# Nanobody mutations against the Bacillus anthracis hydrolase BAMEG_1894

The target is the putative metal-dependent hydrolase BAMEG_1894 from Bacillus anthracis.

Target sequence: MNDLRYPIGQFTYKRPITEEMIDTWIQEIEDLPNELTKAIKDLDQKQLDTPYRVGGWTVRQVVHHVVDSHMNSYIRFKLALTEKNPTIKPYKEEKWAELPDSKLPVDVSLVMLESLHKRWVNLLYSLELEDLEKTFNHPDTGETKLAAAIGLYAWHGRHHTAHITSLRKRLNW

Starting nanobody, numbered sequentially along the chain: QWQLVESGGGLVQAGGSLRLSCTASGFTIEYFDMGWYRQTAGNEREWVALITTDGSTNYADSVKGRFTISRDNAKNTVYLQMNSLKPEDTAVYYCTARRAALRRSGGALYWGQGTPVTVSS

Computed backbone of the complex, before any changes:
């Protein structure tokens, strides 16, 4: 069935979060830059500017959005590790996706993502059990534990990669 | 999926050498302490060697000077070079991984399937 917005479903997980779940999620975050690069390989400009669904972002916007999202997430992790339950500032991703830098060649963001994820993954693998209980406060969604945030962003990368791979499959690209 | 796959086991004469390899798939070993255990029939698995993420090594007394553990993070592989083998080294050898950040807290060990080594006299 055609769930174009949620090709791999929404983020869910069973409690309690286990060590194996954390390790799997970190590995998914580590794999994401390569998986996203593979997903857009050999697409031409017209293909990159194709929305992944009616009313959705273009492939180009999706790629740049992943970097926008993961930069924000990386900062939120560092804030939560260095401050007590800091309130983070949400960003308006729809508005960010319309800014001129979202029209750049995707390679700019793919290179950025690779470096960002190198630093992020190094930080994530360093976390001890007590670090996973640390939190940040999202003004719209409330208190978030880092353990759950790891899972959310592992899913987020796979979610947007699947927007692209599903589009390619539907269009025989 | 997470896998540790050992290879290089087999039959060797006493005094000989073998090199075991363990390749990880589904994760990168860069952030993991890697090790080897062995098991003889009817006994518990015994620790053999450890190599930490920073390259520090440690060995069981029974193998010191004869065995060398090493890692190649680029190939996602850990090795056990076994020299001057004795019949008492006969065992199934298992590769292990543990996330380095959980070393003190006793994080879970991931185990390979094992590779048999037989040292004949």
């Amino acid at each position: 069935m055609n769930d174009l917005r949620y090709p791999i479903g929404q983020f869910t997980y069973k409690r309690p979060i286990t060590e194996e779940m954390i390790d799997t999620w970190i590995q998914e975050i580590e794999d994401l830059p390569n998986e996203l690069t593979k997903a857009i390989k050999d697409l031409d400009q017209k293909q990159l500017d194709t929305p992944y669904r009616v009313g959705g972002w273009t492939v180009r916007q999706v790629v740049h959005h992943v970097v926008d999202s993961h930069m924000n997430s990386y900062i939120r992790f560092k804030l939560a590790l260095t401050e007590k339950n800091p309130t983070i500032k949400p960003y308006k991703e729809e508005k960010w996706a319309e800014l001129p830098d979202s029209k750049l060649p995707v390679d700019v963001s793919l290179v950025m993502l690779e470096s960002l994820h190198k630093r992020w993954v190094n930080l994530l693998y360093s976390l001890e059990l007590e670090d996973l209980e640390k939190t940040f406060n999202h003004p719209d969604t409330g208190e978030t534990k880092l353990a759950a945030a790891i899972g959310l962003y592992a899913w987020h990368g796979r979610h947007h990669t699947a927007h692209i791979t599903s589009l390619r499959k539907r269009l025989n690209w | 999926q997470w896998q540790l796959v050992e290879s290089g086991g087999g039959l060797v004469q006493a005094g000989g050498s073998l090199r075991l390899s363990c390749t990880a798939s589904g994760f990168t070993i860069e952030y993991f302490d890697m090790g080897w255990y062995r098991q003889t029939a009817g006994n518990e698995r015994e620790w053999v060697a450890l190599i930490t993420t920073d390259g520090s090594t440690n060995y069981a007394d029974s193998v010191k000077g004869r065995f060398t553990i090493s890692r190649d993070n680029a190939k996602n592989t850990v090795y056990l070079q076994m020299n001057s083998l004795k019949p008492e080294d006969t065992a199934v050898y298992y590769c292990t991984a543990r996330r380095a950040a959980l070393r003190r807290s006793g994080g879970a060990l991931y185990w390979g399937q094992g590779t048999p080594v037989t040292v004949s006299s």

All structures here are predicted, and every outcome comes from scoring their interfaces rather than from measurement.

## 1. Gly26His/Thr28Ile/Ala101Trp/Leu102Tyr

Gly26His/Thr28Ile/Ala101Trp/Leu102Tyr is probably inferior by the score to the starting nanobody, which remains the baseline. In the baseline's CDR1, Gly26 grazes target Gln27, and Thr28 hydrogen bonds to target Gln27 and Glu30. In CDR3, Ala101 rests on target Ser126, and Leu102 lies against target Glu19, Glu128 and Leu129. All four replacements are larger and may crowd the interface, but there is no reliable pose to show it.

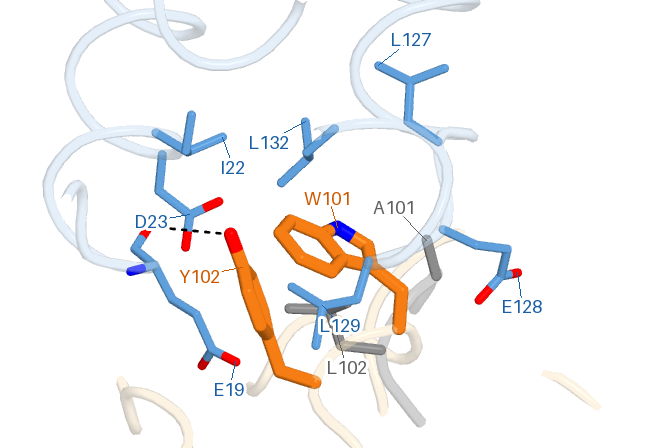
Ala101Trp/Leu102Tyr near target Glu19, Glu128 and Leu129, with old side chains gray, new ones orange and target residues blue. Each close-up shows one of several predicted models, with close polar atoms joined by dashes; the text follows the consensus of the predictions, so the two can differ.

## 2. Gly26Gln/Thr28His/Ala101Tyr/Tyr110His

Gly26Gln/Thr28His/Ala101Tyr/Tyr110His gives a predicted loss. Binder Tyr110, at the end of CDR3, normally lies against target Glu20 and hydrogen bonds to target Asp23. A shorter histidine may not reach that carboxylate, while tyrosine at binder position 101 adds bulk beside target Ser126. The mutant's placement is uncertain, and no single mutation can be blamed.

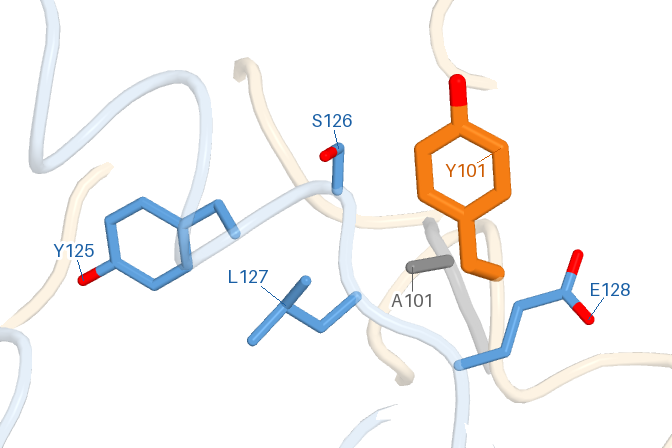
Ala101Tyr beside target Tyr125, Ser126, Leu127 and Glu128.

## 3. Tyr31His

Tyr31His has an essentially neutral predicted effect and is not carried forward. This CDR1 tyrosine covers target Val121, Asn122 and Tyr125, whereas histidine keeps only the Tyr125 contact. Elsewhere, binder Ala101 gains contact with target Leu127 and Glu128, and binder Ser105 with target Leu129. A smaller ring seems sufficient here, or the added CDR3 contacts make up the difference.

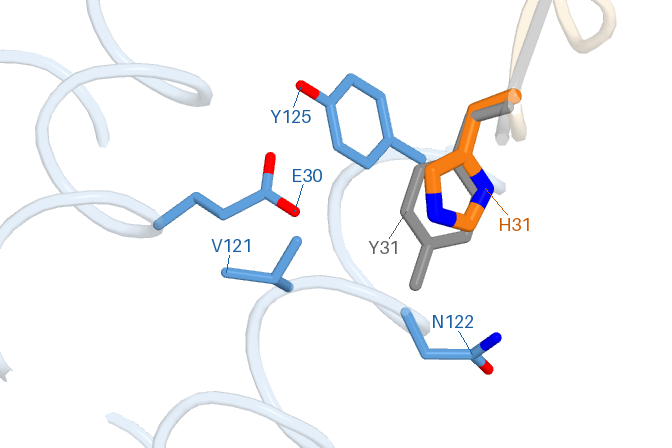
Tyr31His with target Glu30, Val121, Asn122 and Tyr125.

## 4. Gly26Gln/Tyr31Ile/Ser105Tyr/Ala108Tyr

For Gly26Gln/Tyr31Ile/Ser105Tyr/Ala108Tyr, the predicted effect is negative. The binder loses a ring facing target Tyr125 and gains large ones at two small CDR3 positions: Ser105, which brushes target Leu129, and Ala108, whose backbone hydrogen bonds to target Glu19. Lost packing and a distorted loop are both plausible, but the new contacts cannot be assigned with confidence.

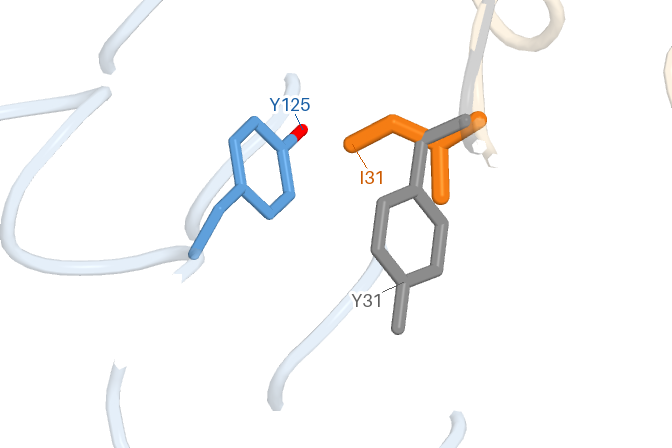
Tyr31Ile and target Tyr125, with the old binder superimposed on the new pose.

## 5. Tyr31Leu/Arg99Thr/Ala108Arg/Tyr110Asn

Tyr31Leu/Arg99Thr/Ala108Arg/Tyr110Asn is inferior by the score. In the baseline, CDR3 Arg99 forms a salt bridge with target Asp23, leans on target Tyr125 and hydrogen bonds to the backbone of target Leu127. Threonine has neither its charge nor its reach. With binder Tyr110 also shortened, target Asp23 may be left without partners, although no dependable pose emerges to confirm this.

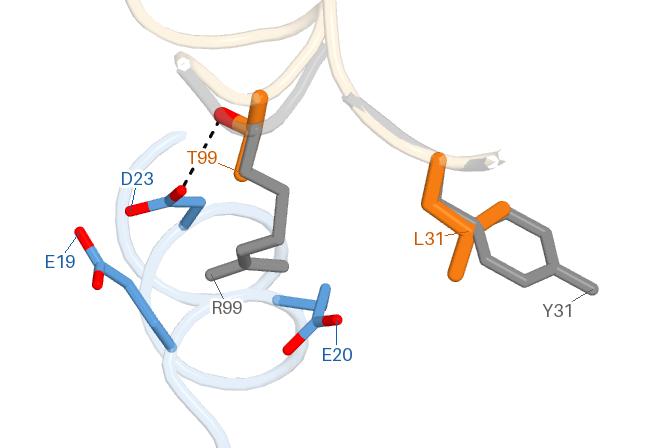
Arg99Thr/Tyr31Leu with target Glu19, Glu20 and Asp23, the old binder overlaid on the new pose.

## 6. Thr28Tyr/Arg99Lys

Thr28Tyr/Arg99Lys brings a predicted loss, and the complex is poorly defined. Lysine keeps the positive charge at binder position 99 but lacks the flat, branched guanidinium group that may let arginine engage target Asp23 and Leu127 together. The bulky tyrosine at binder position 28, where threonine hydrogen bonds to target Glu30, could equally be responsible.

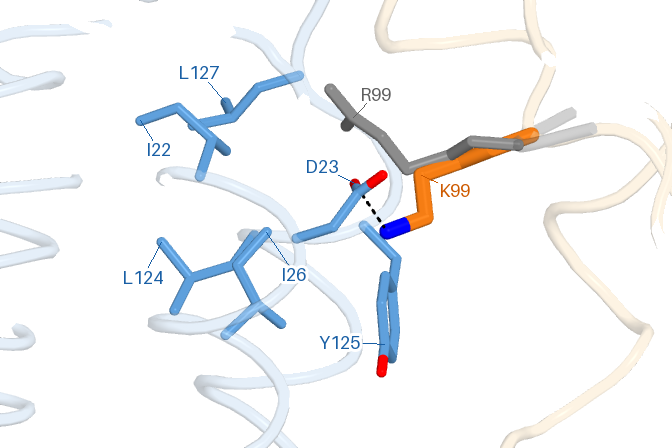
Arg99Lys among target Asp23, Ile26, Tyr125 and Leu127.

## 7. Phe27Ser/Arg99Val/Ala108Gly/Tyr110His

The predicted effect of Phe27Ser/Arg99Val/Ala108Gly/Tyr110His is negative. Binder Arg99 and Tyr110, the partners of target Asp23, are again replaced together, and valine can form no salt bridge. Glycine at binder position 108 may also loosen the backbone facing target Glu19, while CDR1 Phe27 has only a glancing contact with target Gln27 to lose. No trustworthy pose separates these possibilities.

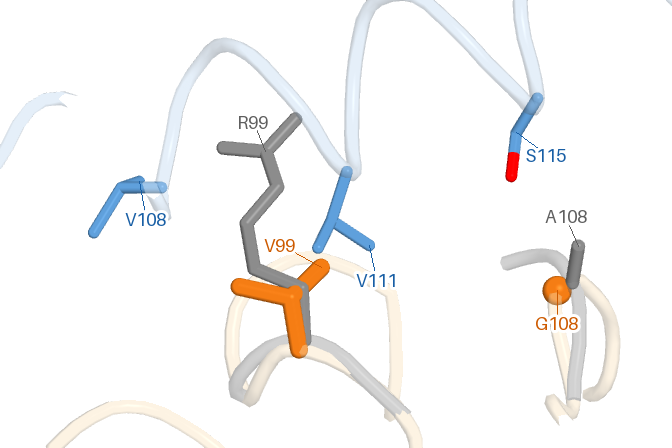
Arg99Val/Ala108Gly with target Val108, Val111 and Ser115, the old binder superimposed on the new pose.

## 8. Tyr31Ile/Phe32Ile/Leu102Tyr/Tyr110His

Tyr31Ile/Phe32Ile/Leu102Tyr/Tyr110His is inferior to the baseline by the score. Binder Tyr31 and Phe32 both rest on target Tyr125, and branched isoleucines would offer it no flat surface. The other mutations alter CDR3 side chains facing target Glu19 and Asp23. The nanobody is not placed reliably, which suggests that keeping its Arg99 is not enough.

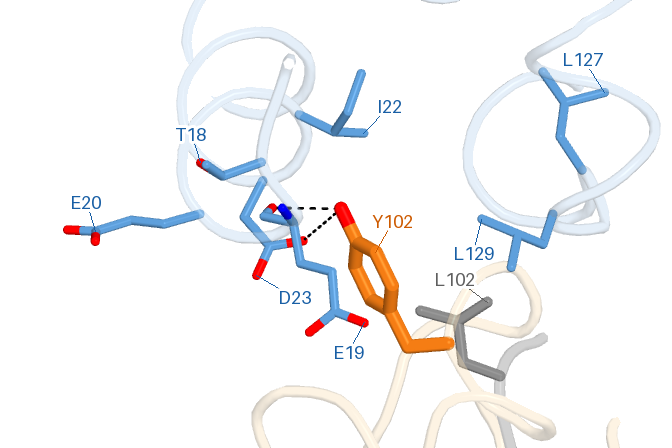
Leu102Tyr near target Glu19, Ile22, Leu127 and Leu129.

## 9. Thr28Leu/Tyr31Trp/Arg99Phe/Ser105Val

Thr28Leu/Tyr31Trp/Arg99Phe/Ser105Val results in a predicted loss, with no well-defined complex. Every mutation makes the binder more hydrophobic. Phenylalanine at binder position 99 could in principle lie against target Tyr125, but it cannot replace the salt bridge to target Asp23. Removing charge and hydroxyl groups is probably a poor trade against this acidic surface.

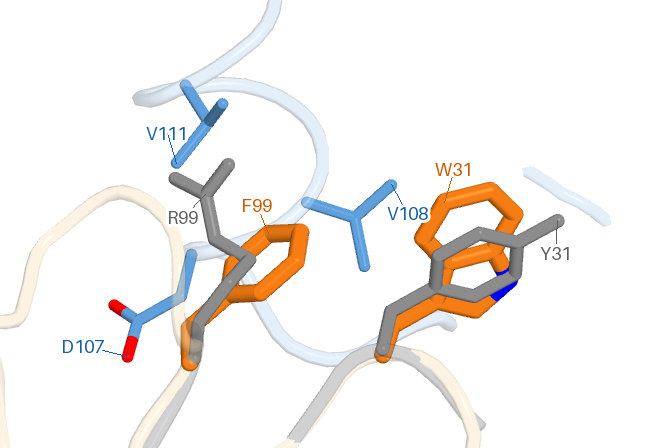
Arg99Phe/Tyr31Trp with target Asp107, Val108 and Val111, the old binder overlaid on the new pose.

## 10. Arg99Lys/Leu102Phe

With Arg99Lys/Leu102Phe, the predicted effect is negative. Both CDR3 mutations are conservative, yet the pose becomes uncertain. Lysine may be unable to reproduce arginine's hydrogen bonds, and a rigid phenyl ring may not fit where binder Leu102 meets target Glu19, Glu128 and Leu129. Arg99Lys also appears in design 6, but neither design isolates it.

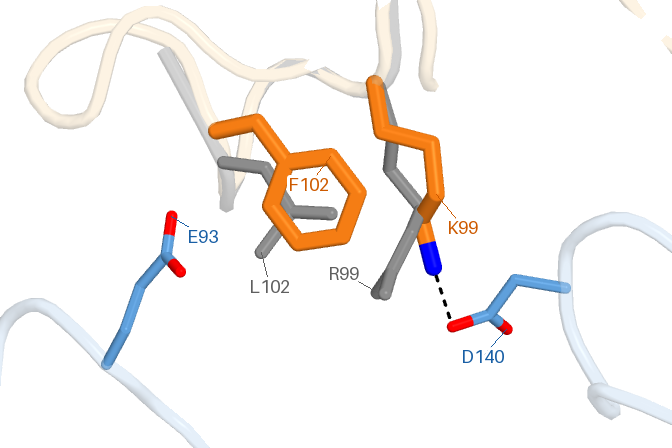
Arg99Lys/Leu102Phe with target Glu93 and Asp140, the old binder superimposed on the new pose.

## 11. Tyr31Asp

Tyr31Asp alone is inferior by the score. The ring that covers target Val121, Asn122 and Tyr125 becomes a short carboxylate, and no convincing pose remains. Since histidine is tolerated here, tyrosine itself is not required. Aspartate probably suffers from having no ring to set against target Tyr125 and from bringing negative charge toward target Glu30.

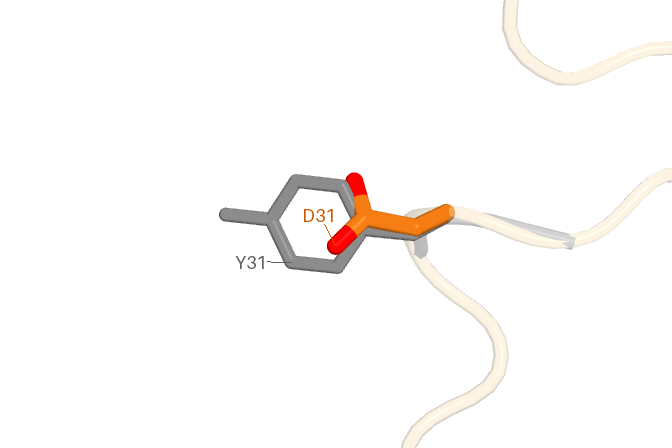
Tyr31Asp with the old binder overlaid on the new pose and no target residue near enough to draw.

## 12. Gly107Ala/Ala108Arg

Gly107Ala/Ala108Arg produces a predicted loss. In the baseline's CDR3, Gly107 skims target Glu19 and the Ala108 backbone hydrogen bonds to it. An arginine near that glutamate looks complementary, but the mutant has no reliable pose, and the contacts do not explain why. The loop may need glycine's backbone freedom or lack room for arginine.

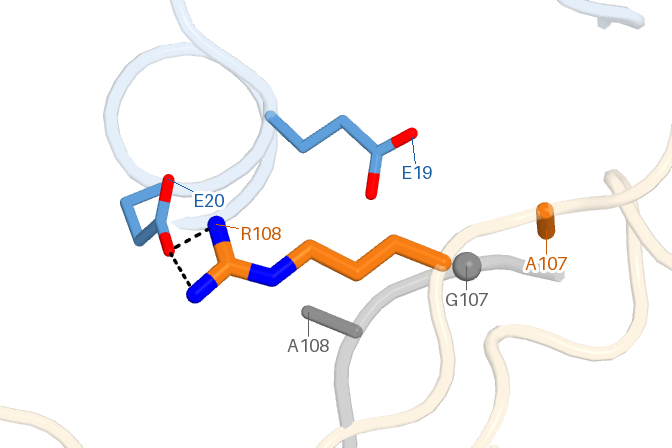
Gly107Ala/Ala108Arg beside target Glu19 and Glu20.

## 13. Tyr31His/Ala108Pro

Tyr31His/Ala108Pro gives a large predicted gain and becomes the baseline. Binder His31 keeps only the contact with target Tyr125, as in design 3, where it is neutral alone. That points to Ala108Pro as the likely source.

Binder Pro108 loses the backbone hydrogen bond to target Glu19 and makes no consistent target contact itself. Its neighbors do: binder Arg98 gains a salt bridge to target Glu19, binder Leu109 settles against the same glutamate, and binder Arg99 reaches target Ile26. Binder Phe32 meanwhile leaves target Tyr125. Proline restricts the backbone and may hold CDR3 in a shape that presents these side chains better.

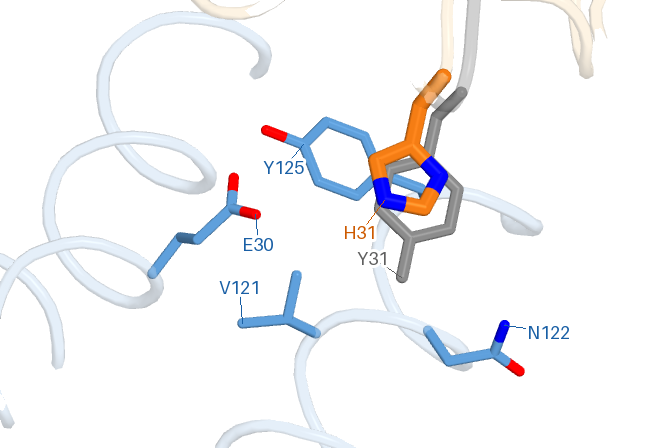
Tyr31His facing target Glu30, Val121, Asn122 and Tyr125.

## 14. His31Tyr/Arg104Lys

His31Tyr/Arg104Lys is about level with the new baseline by the score and is not kept. Binder Tyr31 adds target Asn122 to the Tyr125 contact, and CDR3 Lys104 forms a salt bridge with target Glu128 where arginine has no steady partner. Binder Phe32 shifts from target Asp23 to Tyr125, binder Arg99 leaves target Ile26, and binder Glu30 moves away from target Glu30. The earlier gain survives without binder His31, which supports Pro108 as its source.

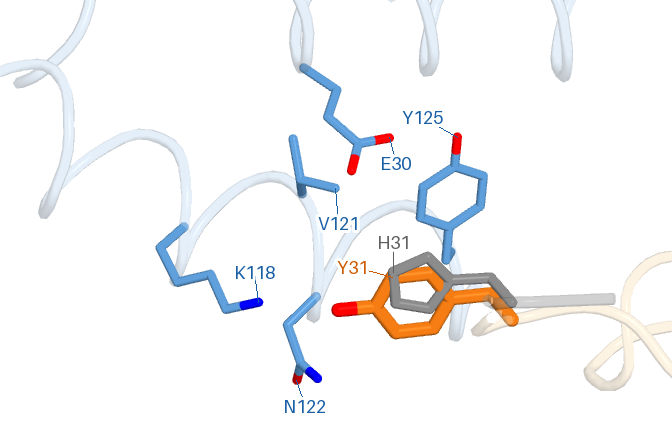
His31Tyr near target Glu30, Lys118, Val121, Asn122 and Tyr125.

## 15. Phe27Ser/His31Tyr/Arg98Asn/Leu102Lys

For Phe27Ser/His31Tyr/Arg98Asn/Leu102Lys, the predicted effect is strongly negative. Asparagine cannot keep binder Arg98's salt bridge to target Glu19, and lysine puts a charge where binder Leu102 touches target Leu129 as well as Glu19 and Glu128. Tyrosine is already tolerated at binder position 31, so the CDR3 mutations are likelier causes. With the pose unresolved, Phe27Ser cannot be excluded.

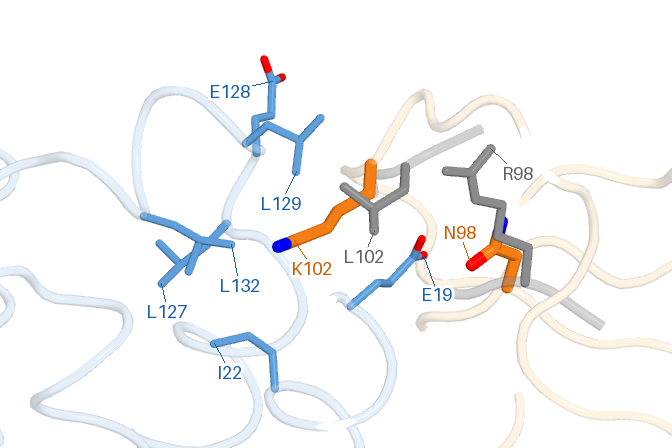
Arg98Asn/Leu102Lys with target Glu19, Ile22, Glu128 and Leu129.

## 16. Phe27Asn/Glu30Arg/His31Tyr/Arg104Lys

Phe27Asn/Glu30Arg/His31Tyr/Arg104Lys is slightly superior by the score, and all four mutations join Pro108 in the baseline. Where binder Phe27 only grazes target Gln27, asparagine sits against it and hydrogen bonds to target Tyr125 and the backbone of target Asp23. Binder Arg30 turns a close approach of like charges into a salt bridge with target Glu30.

Binder Tyr31 again covers target Val121, Asn122 and Tyr125, while binder Lys104 has no stable partner this time. Binder Trp2 loses contact with target Asp23, and binder Arg99 with target Ile26. Because His31Tyr/Arg104Lys is neutral in design 14, the gain probably comes from Phe27Asn, Glu30Arg or both.

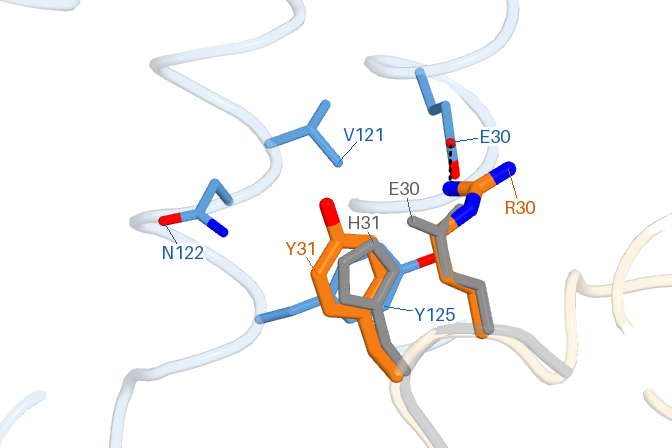
Glu30Arg/His31Tyr opposite target Glu30, Val121, Asn122 and Tyr125.

## 17. Gly26Ile

Gly26Ile yields a slight predicted gain and is carried into the baseline. Glycine at this CDR1 position hardly reaches target Gln27, whereas isoleucine has a side chain to lay against it. Binder Phe32 also regains contact with target Tyr125. A little more buried surface is a plausible explanation. Histidine and glutamine appear here only among other mutations, so they cannot be ranked against isoleucine.

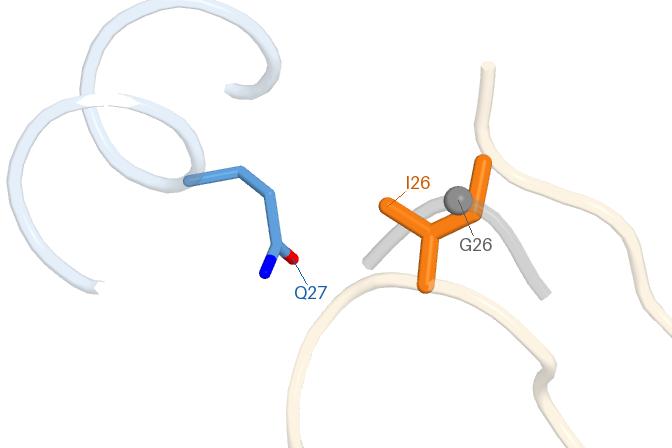
Gly26Ile next to target Gln27.

## 18. Arg98His/Arg99Leu/Leu109His/Tyr110Asn

Arg98His/Arg99Leu/Leu109His/Tyr110Asn is far inferior by the score. The binder gives up the arginines that pair with target Glu19 and Asp23. It also replaces Leu109, which lies on target Glu19 and Glu20, and Tyr110, which engages target Glu20 and Asp23. No credible complex forms in the prediction, probably because this acidic helix loses its main partners at once.

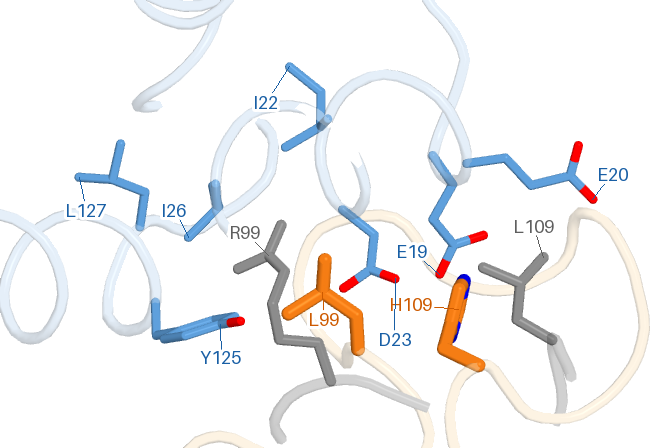
Arg99Leu/Leu109His with target Glu19, Glu20, Asp23 and Tyr125.

## 19. Thr28Arg/Arg99Ser

Thr28Arg/Arg99Ser leads to a large predicted loss and an uncertain pose. Serine is uncharged and probably too short to link target Asp23 with the backbone of target Tyr125 and Leu127, as binder Arg99 does. Binder Thr28 only skims target Gln27 and Glu30 in this baseline. The mutations are not separated, but net charge is unchanged, which suggests that where an arginine sits matters.

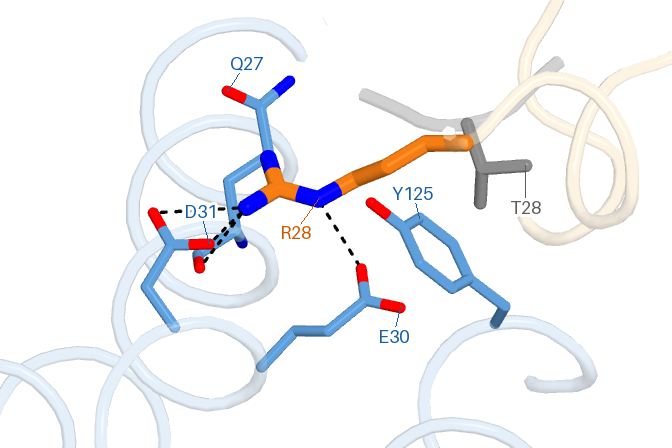
Thr28Arg near target Gln27, Glu30, Asp31 and Tyr125.

## Final design

Design 17 is the best overall, far superior to the start by the score and with a confidently predicted interface. It carries Gly26Ile/Phe27Asn/Glu30Arg/Arg104Lys/Ala108Pro.

Final sequence: QWQLVESGGGLVQAGGSLRLSCTASINTIRYFDMGWYRQTAGNEREWVALITTDGSTNYADSVKGRFTISRDNAKNTVYLQMNSLKPEDTAVYYCTARRAALRKSGGPLYWGQGTPVTVSS

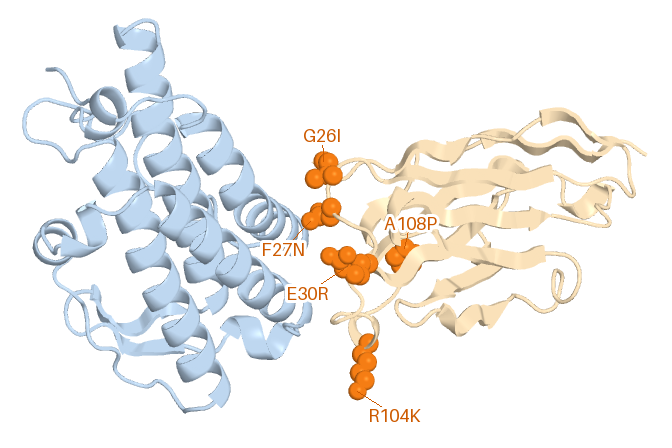
The whole final complex, with the target pale blue, the binder pale orange and side chains that differ from the start as orange spheres.

## What the predictions favor

The predictions favor a CDR3 that meets the acidic helix bearing target Glu19, Glu20 and Asp23 with well-placed arginines. Binder Arg98 pairs with target Glu19, and binder Arg99 links target Asp23 to target Tyr125 and Leu127. Around them, binder Ala101, Leu102 and Leu109 supply nonpolar packing, and Tyr110 adds a ring and a hydrogen bond. Proline at binder position 108 accompanies the largest gain, apparently by shaping the loop.

In CDR1, they favor rings against target Tyr125: tyrosine or histidine at binder position 31, alongside Phe32. Smaller predicted gains come from binder Ile26 against target Gln27 and from the design bearing the hydrogen-bonding Asn27 and positive Arg30. The salt bridges of binder Arg30 and Lys104 do not persist in the final interface, so they deserve less weight.

The predictions disfavor aspartate at binder position 31. Every design that replaces binder Arg98, Arg99, Leu102 or Tyr110 is also inferior, as are those enlarging Ala101, with design 1 only probably so. Those mutations always come with others, so their individual costs are unknown. The pattern favors keeping the charged contacts and their surrounding packing, constraining CDR3, and making modest additions at the CDR1 edge.